# Reading substitutions in a minibinder against adenovirus E1B small T-antigen

The target was the E1B small T-antigen of Human mastadenovirus E, a viral Bcl-2-like protein. The site was a mostly helical surface, with hydrophobic side chains lying among charged ones.

Target sequence: MEIWTVLEDFHKTRQLLENASNGVSYLWRFCFGGDLAKLVYRAKQDYREQFEDILRECPGLFDALNLGHQSHFNQRISRALDFTTPGRTTAAVAFFAFIFDKWSQETHFSRDYQLDFLAVALWRTWKCQRLNAISGYLPVQPLDTLRILSLQQQEDQEENPRAGLDPPAEE

Starting binder, 68 residues with two helices: SMTLEERAESIKKENKKKFAALKAALEKIREAAGGDSGPIDEFDFRALLFYLSKLMVDELDDRIQILQ

Folding the sequences together gives this model.
Amino acid sequence: MEIWTVLEDFHKTRQLLENASNGVSYLWRFCFGGDLAKLVYRAKQDYREQFEDILRECPGLFDALNLGHQSHFNQRISRALDFTTPGRTTAAVAFFAFIFDKWSQETHFSRDYQLDFLAVALWRTWKCQRLNAISGYLPVQPLDTLRILSLQQQEDQEENPRAGLDPPAEE
Amino acid sequence: SMTLEERAESIKKENKKKFAALKAALEKIREAAGGDSGPIDEFDFRALLFYLSKLMVDELDDRIQILQ
């Protein structure tokens, strides 16, 4: 089943998020989770450290989640999601499954509440972006920032063409 | 010749290296702007997430196609 088709249905979105989480055993996911949940789970595990680095740029996120500030979470996190391709959508779902894993370790909220919270945020953001695309409205993307950063990375490589991993030891 | 698994691992390693380089570039821009808060902090999160999702697409395309 295509990931965009899953996101059209709230209950399927919730199930995908749960089945990609650490709260479902490997054996259960292998037998009953479906191929899409396995893909999302693998992406989440493969890029766990990068997702951790991304969350470090959002200090106080879990404090806000634990206060139930859904509007703040949606403005900061959900609006940054990119659903323009199936692969980017998979990455977005993997990021939310990662948030669920981290949040479930440090909250008094039930698993059902946490899943409902994150699944609603994911499902509504997808619906909003789909409706905007159909109407011809496209939200502003930070493409210029990425273009600048790509040029900066290119300059650093040209300036140091031998790109040593470690500098020589200091005396 | 590389196996499919060795190639996938090489792609993931390169993606993680590219992500680290972007993060370092954002830190340089923050230093040049003279602050550790404000618009750059919001750009750092969004830029990192967008770039990671773009890198992951290069790996995920084949896997998504197999599911179809």

Structures and outcomes here were all computed, so no verdict reflects a measured affinity. Each round was compared with the parent, meaning the best design so far. Residues belong to the binder unless marked as the target's.

## Round 1: p.Asn15Tyr/p.Lys17Trp

In helix 1, Asn15 hydrogen-bonded to target Tyr47, while Lys17 had no lasting contact. The variant scored far below the parent and could not be placed reliably. A bulky ring may have spoiled the short polar contact at position 15, although the tryptophan could also have been responsible.

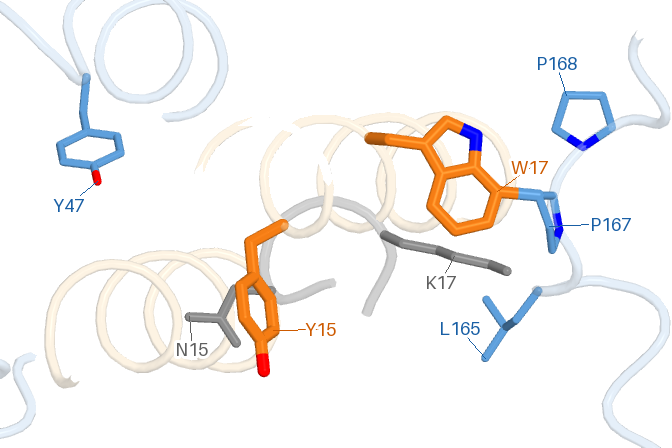
p.Asn15Tyr/p.Lys17Trp, with old side chains gray, new ones orange, and target Tyr47, Leu165, Pro167 and Pro168 blue. These views use one predicted model apiece and draw its polar contacts as dashes; the discussion ignores those that don't recur across predictions.

## Round 2: p.Asn15Gln/p.Leu67Ile

Asn15, the partner of target Tyr47, changed alongside Leu67, which rested on target Asp35 and Leu39 at the end of helix 2. By the model, binding became much less likely, and no trustworthy pose emerged. Both substitutions preserved side-chain chemistry, suggesting that length or branching mattered at one position or both.

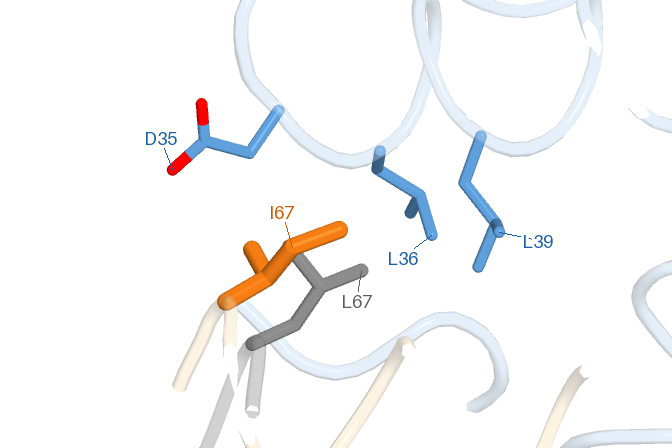
p.Leu67Ile beside target Asp35, Leu36 and Leu39.

## Round 3: p.Asp58Lys

Asp58, in helix 2, made no consistent target contact. Reversing its charge strengthened the modelled interaction, and the variant became the parent. Lys58 found no partner either, though Lys12 gained packing against target Tyr47. Direct contacts did not explain the gain; charge balance or lysine's greater helix propensity might.

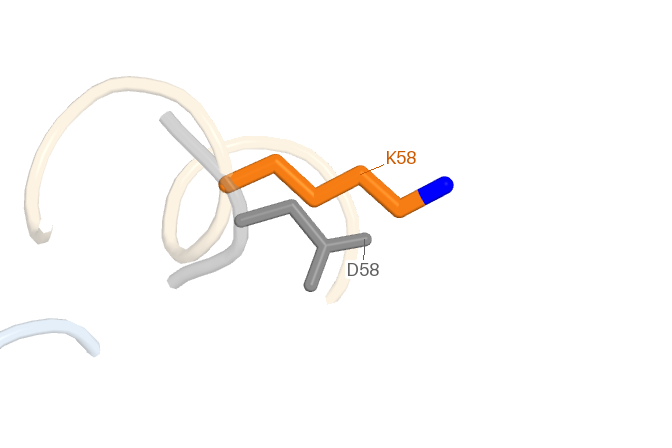
p.Asp58Lys, with no target residue near enough to draw.

## Round 4: p.Met56Ala

Met56, in helix 2, lay against target Tyr47, Phe51 and Ala91. Its truncation was expected to hurt badly and left the binding mode uncertain. This particular parent apparently depended on the hydrophobic packing that methionine's reach provided.

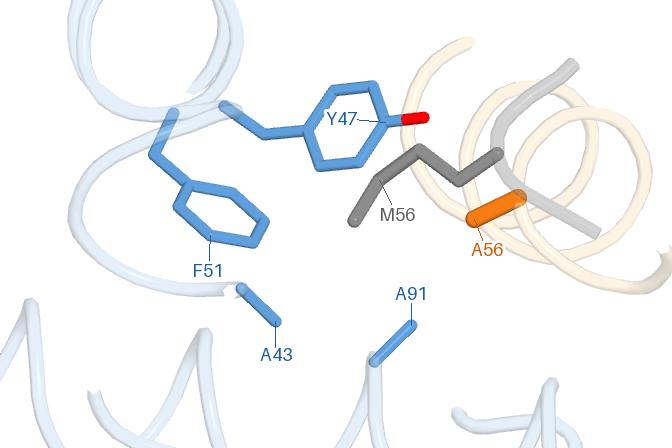
p.Met56Ala among target Ala43, Tyr47, Phe51 and Ala91.

## Round 5: p.Ala21Glu/p.Ile64Leu

Ala21 had no regular partner, and Ile64 touched target Pro86. The pair scored level with the parent and was not kept. Glu21 stayed out of contact, while Leu64 reached target Leu39 as well as Pro86, so either hydrophobic isomer seemed to fit.

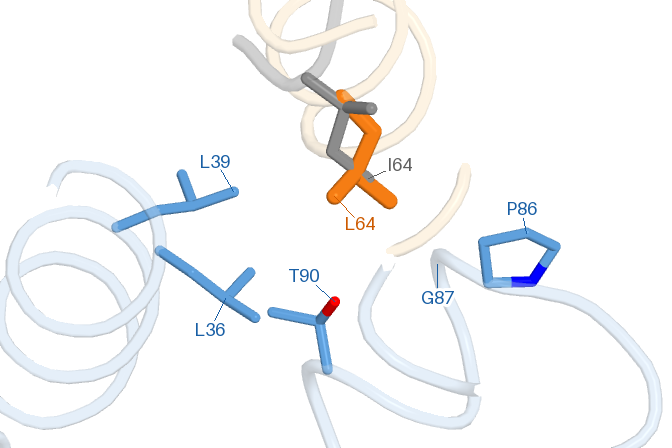
p.Ile64Leu near target Leu36, Leu39 and Pro86.

## Round 6: p.Lys23Asn/p.Arg46Lys

Lys23 formed a salt bridge with target Asp53, close to the like charge of target Arg56. Arg46 leaned on target Ala80 and Val140. The modelled interaction became much weaker, with no dependable placement. Losing the bridge, losing arginine's reach, or both could have been the cause.

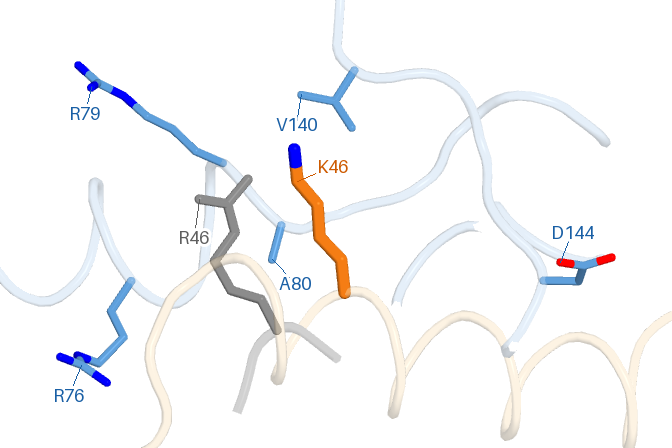
p.Arg46Lys near target Arg76, Ala80, Val140 and Asp144.

## Round 7: p.Ser53Trp/p.Leu60Gln

Ser53 grazed target Asp82, Arg88 and Ala91, and Leu60 nestled against target Leu39, Gly87, Thr90 and Ala91. This variant was far less likely to bind, by the model, and its pose was unresolved. Tryptophan may have lacked room, or glutamine's amide may have suited the leucine's largely nonpolar surroundings poorly.

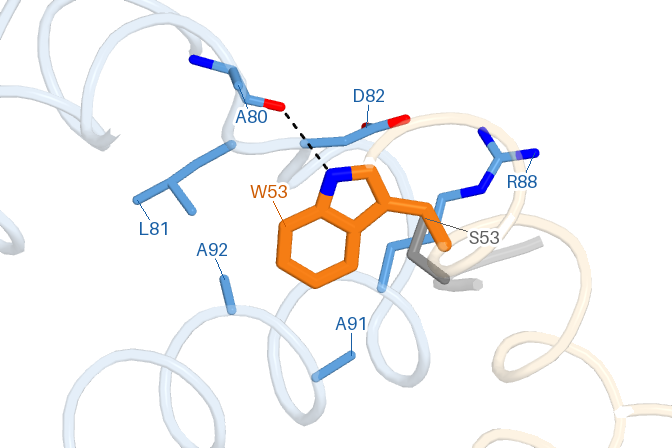
p.Ser53Trp beside target Asp82, Arg88 and Ala91.

## Round 8: p.Asp44Ile/p.Phe50Ala

Asp44 had no persistent contact in this parent, although it had lain beside target Glu57 in the starting design. Phe50 rested on target Arg88. Together the substitutions scored far above the parent, and both were carried forward.

The binder shifted, with Ile44 packing against target Glu57 and Ala50 holding no steady contact. Isoleucine could cover glutamate's methylene groups without repelling its charge, and removing the phenyl ring may have let the helix settle differently. Neither change was tested alone.

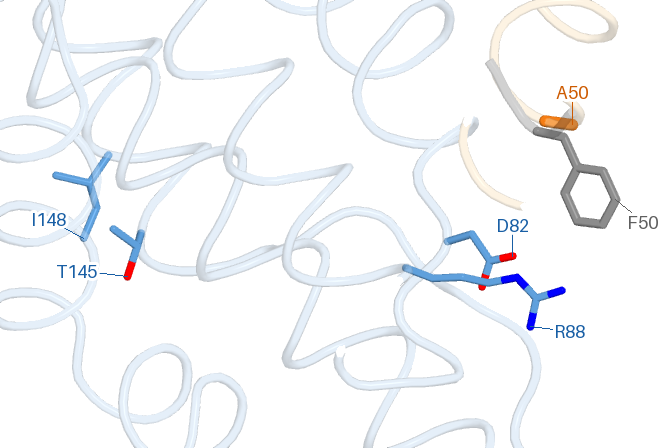
p.Phe50Ala near target Asp82, Arg88, Thr145 and Ile148.

## Round 9: p.Phe19Arg/p.Leu60Phe

Phe19 covered target Gln50, Asp53 and Ile54, while Leu60 met target Leu39, Gly87 and Thr90. The combination was expected to hurt severely, and no convincing complex was predicted. Arginine may have brought charge too near target Ile54, or a rigid ring may have overfilled the space at position 60.

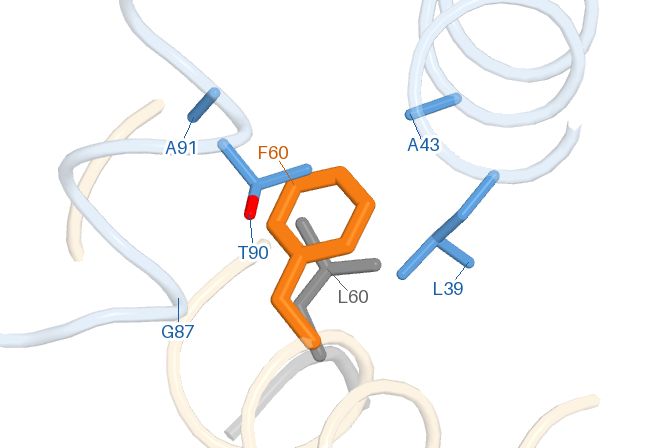
p.Leu60Phe laid onto the earlier design's pose, with target Leu39, Gly87, Thr90 and Ala91.

## Round 10: p.Phe45Asp/p.Leu67Tyr

Phe45 sat among target Ile54, Cys58, Ile77, Ala80 and Phe95, and Leu67 touched target Asp35 and Leu39. The result scored far below the parent, without a reliable pose. Burying a carboxylate in that hydrophobic pocket was a plausible cause, though the tyrosine's share was unknown.

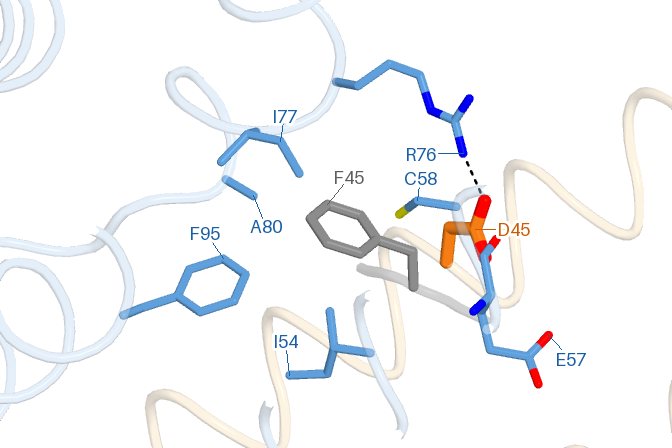
p.Phe45Asp among target Ile54, Cys58, Ile77, Ala80 and Phe95.

## Round 11: p.Asp41Ala/p.Met56Phe

Asp41 lay near the like charge of target Glu57, and Met56 still contacted target Tyr47, Phe51 and Ala91. The modelled interaction got weaker. Ala41 only brushed target Glu57, and Phe56 kept both aromatic partners but lost target Ala91. Glu9 gained a salt bridge to target Arg42, while Phe45 and Leu52 lost some packing. The stiff ring may have disturbed the helix's seating, though it was not tested separately.

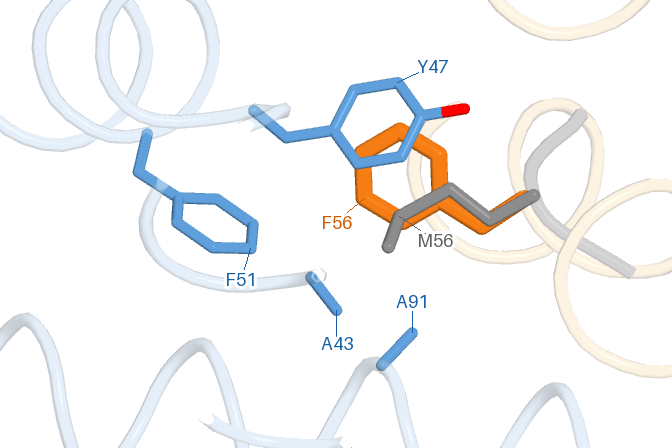
p.Met56Phe with target Ala43, Tyr47, Phe51 and Ala91.

## Round 12: p.Pro39Gln/p.Met56Glu

Pro39 had no stable contact, whereas Met56 occupied the patch formed by target Tyr47, Phe51 and Ala91. By the model, this pair was much less likely to bind. Neither new residue engaged the target, the binder moved, and Phe45 lost target Ala80, although some contacts formed elsewhere. The nonpolar patch probably disfavored glutamate's charge.

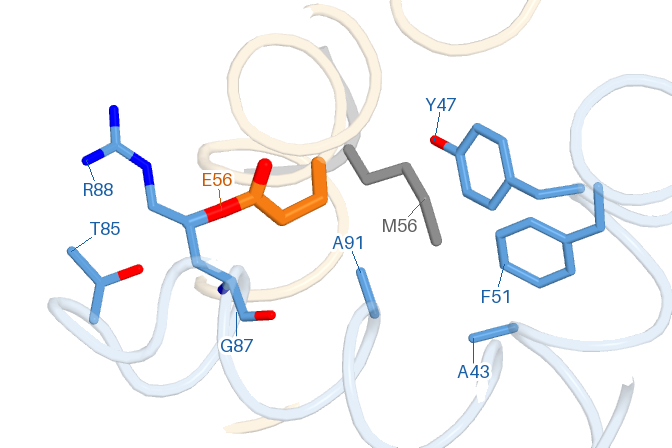
p.Met56Glu with target Tyr47, Phe51, Arg88 and Ala91.

## Round 13: p.Leu49Phe/p.Asp61Gly

Leu49 pressed against target Ile54, Ala80 and Phe95, and Asp61 hydrogen-bonded to the backbone of target Gly87. Predicted binding was about unchanged, so the parent stayed. Phe49 added target Leu81 to its neighbors, while Gly61 lost the hydrogen bond. The effects may have cancelled, or both may have been small.

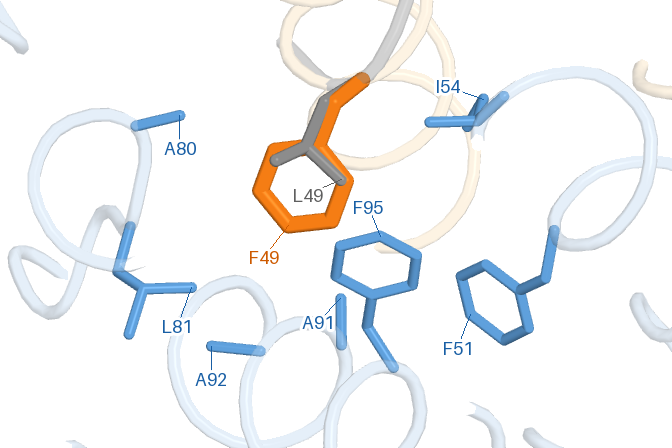
p.Leu49Phe, with the old binder laid onto the new pose, near target Ile54, Ala80, Leu81 and Phe95.

## Round 14: p.Val57Gly/p.Ile64Leu

Val57 lay on target Gly87 and Arg88, and Ile64 on target Leu39 and Pro86. The pair was expected to help and became the new parent. Gly57 only skimmed valine's former partners, Leu64 kept isoleucine's, and Phe45 lost target Phe95.

The contacts offered no clear explanation. Less bulk at position 57 may have eased the fit, since p.Ile64Leu had brought no evident gain in round 5, but that round involved a different parent and companion substitution.

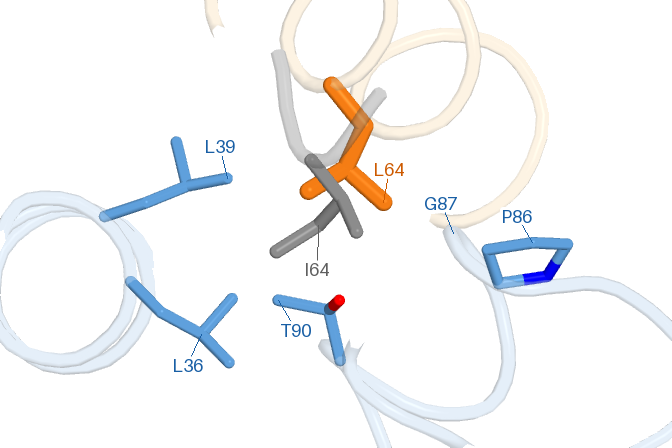
p.Ile64Leu, with the old binder laid onto the new pose, near target Leu39, Pro86 and Gly87.

## Round 15: p.Lys23Asn/p.Lys54Arg

Lys23 still bridged to target Asp53, and Lys54 lay along target Arg88. The variant scored about even with the parent and was set aside. Asn23 scarcely reached target Asp53, and Arg54 placed its positive charge near target Arg88. The bridge thus looked dispensable here, pointing to p.Arg46Lys or the older parent as the difficulty in round 6.

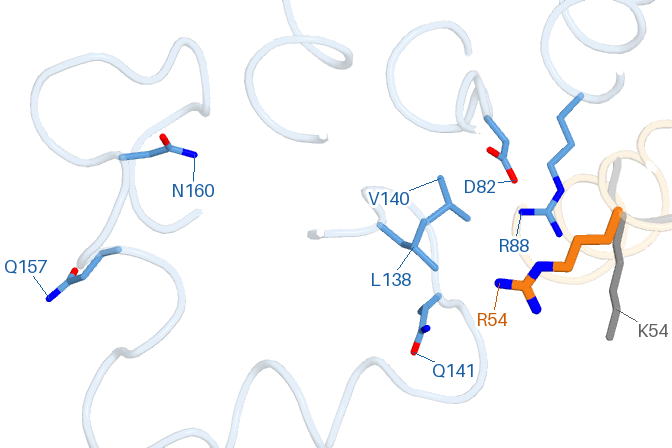
p.Lys54Arg near target Asp82, Arg88 and Gln157.

## Round 16: p.Phe19Leu/p.Met56Leu

Phe19 spanned target Gln50, Asp53 and Ile54, and Met56 met target Tyr47, Phe51 and Ala91. The modelled interaction held steady, and the parent was retained. Leu19 kept only target Gln50, while Leu56 contacted target Ala43, Tyr47 and Ala91. Leucine apparently preserved enough nonpolar packing at both positions.

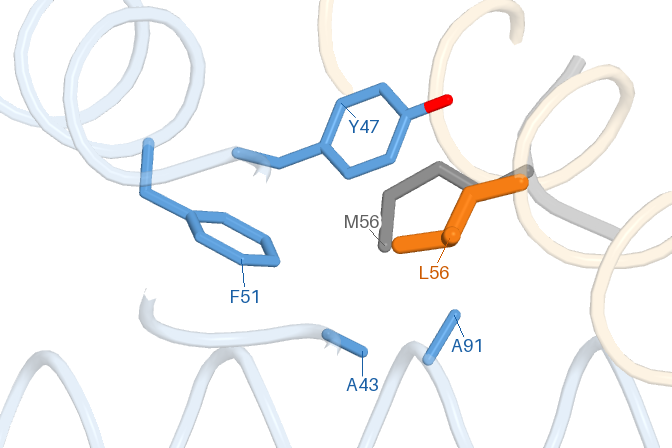
p.Met56Leu among target Ala43, Tyr47, Phe51 and Ala91.

## Round 17: p.Met56Ala

Met56, still against target Tyr47, Phe51 and Ala91, was truncated in the current parent. By the model, the variant was about as likely to bind, and it was not adopted. Ala56 touched only target Tyr47, Asn15 lost its packing on that ring, and Asp61 gained packing on target Gly87. The contrast with round 4 suggested that the intervening substitutions had made the interface less reliant on methionine.

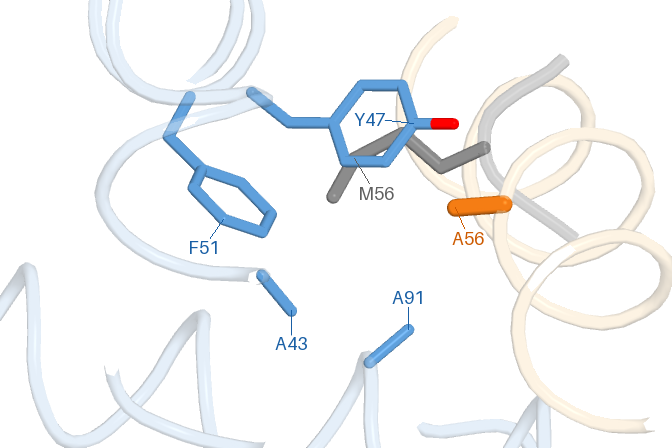
p.Met56Ala beside target Ala43, Tyr47, Phe51 and Ala91.

## Round 18: p.Lys54Met

Lys54 rested against target Arg88. Its replacement was expected neither to help nor to hurt, and the parent stood. Met54 made the same contact, suggesting that charge mattered little at this position.

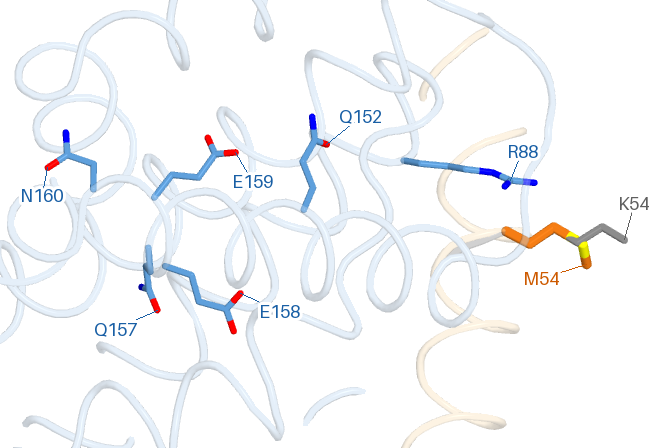
p.Lys54Met near target Arg88, Gln152 and Glu158.

## What the predictions favored

The best design came from round 14. It carried p.Asp44Ile/p.Phe50Ala/p.Val57Gly/p.Asp58Lys/p.Ile64Leu, scored far above the start, and had a confidently predicted interface.

Final sequence: SMTLEERAESIKKENKKKFAALKAALEKIREAAGGDSGPIDEFIFRALLAYLSKLMGKELDDRLQILQ

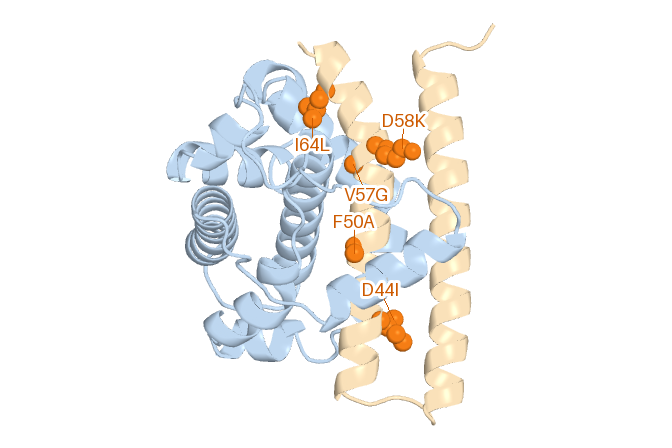
The whole final complex, with the target pale blue, the binder pale orange, and side chains that differ from the start as orange spheres.

The predictions favored a hydrophobic face along helix 2. Phe45 and Leu49 covered target Ile54 and Ala80, Leu52 and Met56 met target Tyr47 and Phe51, and Leu60 and Leu64 lay against target Leu39. Helix 1 added Asn15, hydrogen-bonded to target Tyr47, and a nonpolar residue at position 19. Salt bridges included Lys12 to target Asp46 and Arg30 to target Glu57.

Gains came with isoleucine replacing an acid beside target Glu57, small residues at positions 50 and 57 near target Arg88, and lysine at 58, the only one of these tested alone. Position 56 accepted leucine or alanine in the best design, but methionine was the safest choice across parents.

The features to avoid, all inferred from paired substitutions, were charge at positions 19, 45 or 56, aromatic bulk at 53, 56 or 60, a polar residue at 60, and a larger side chain in place of Asn15.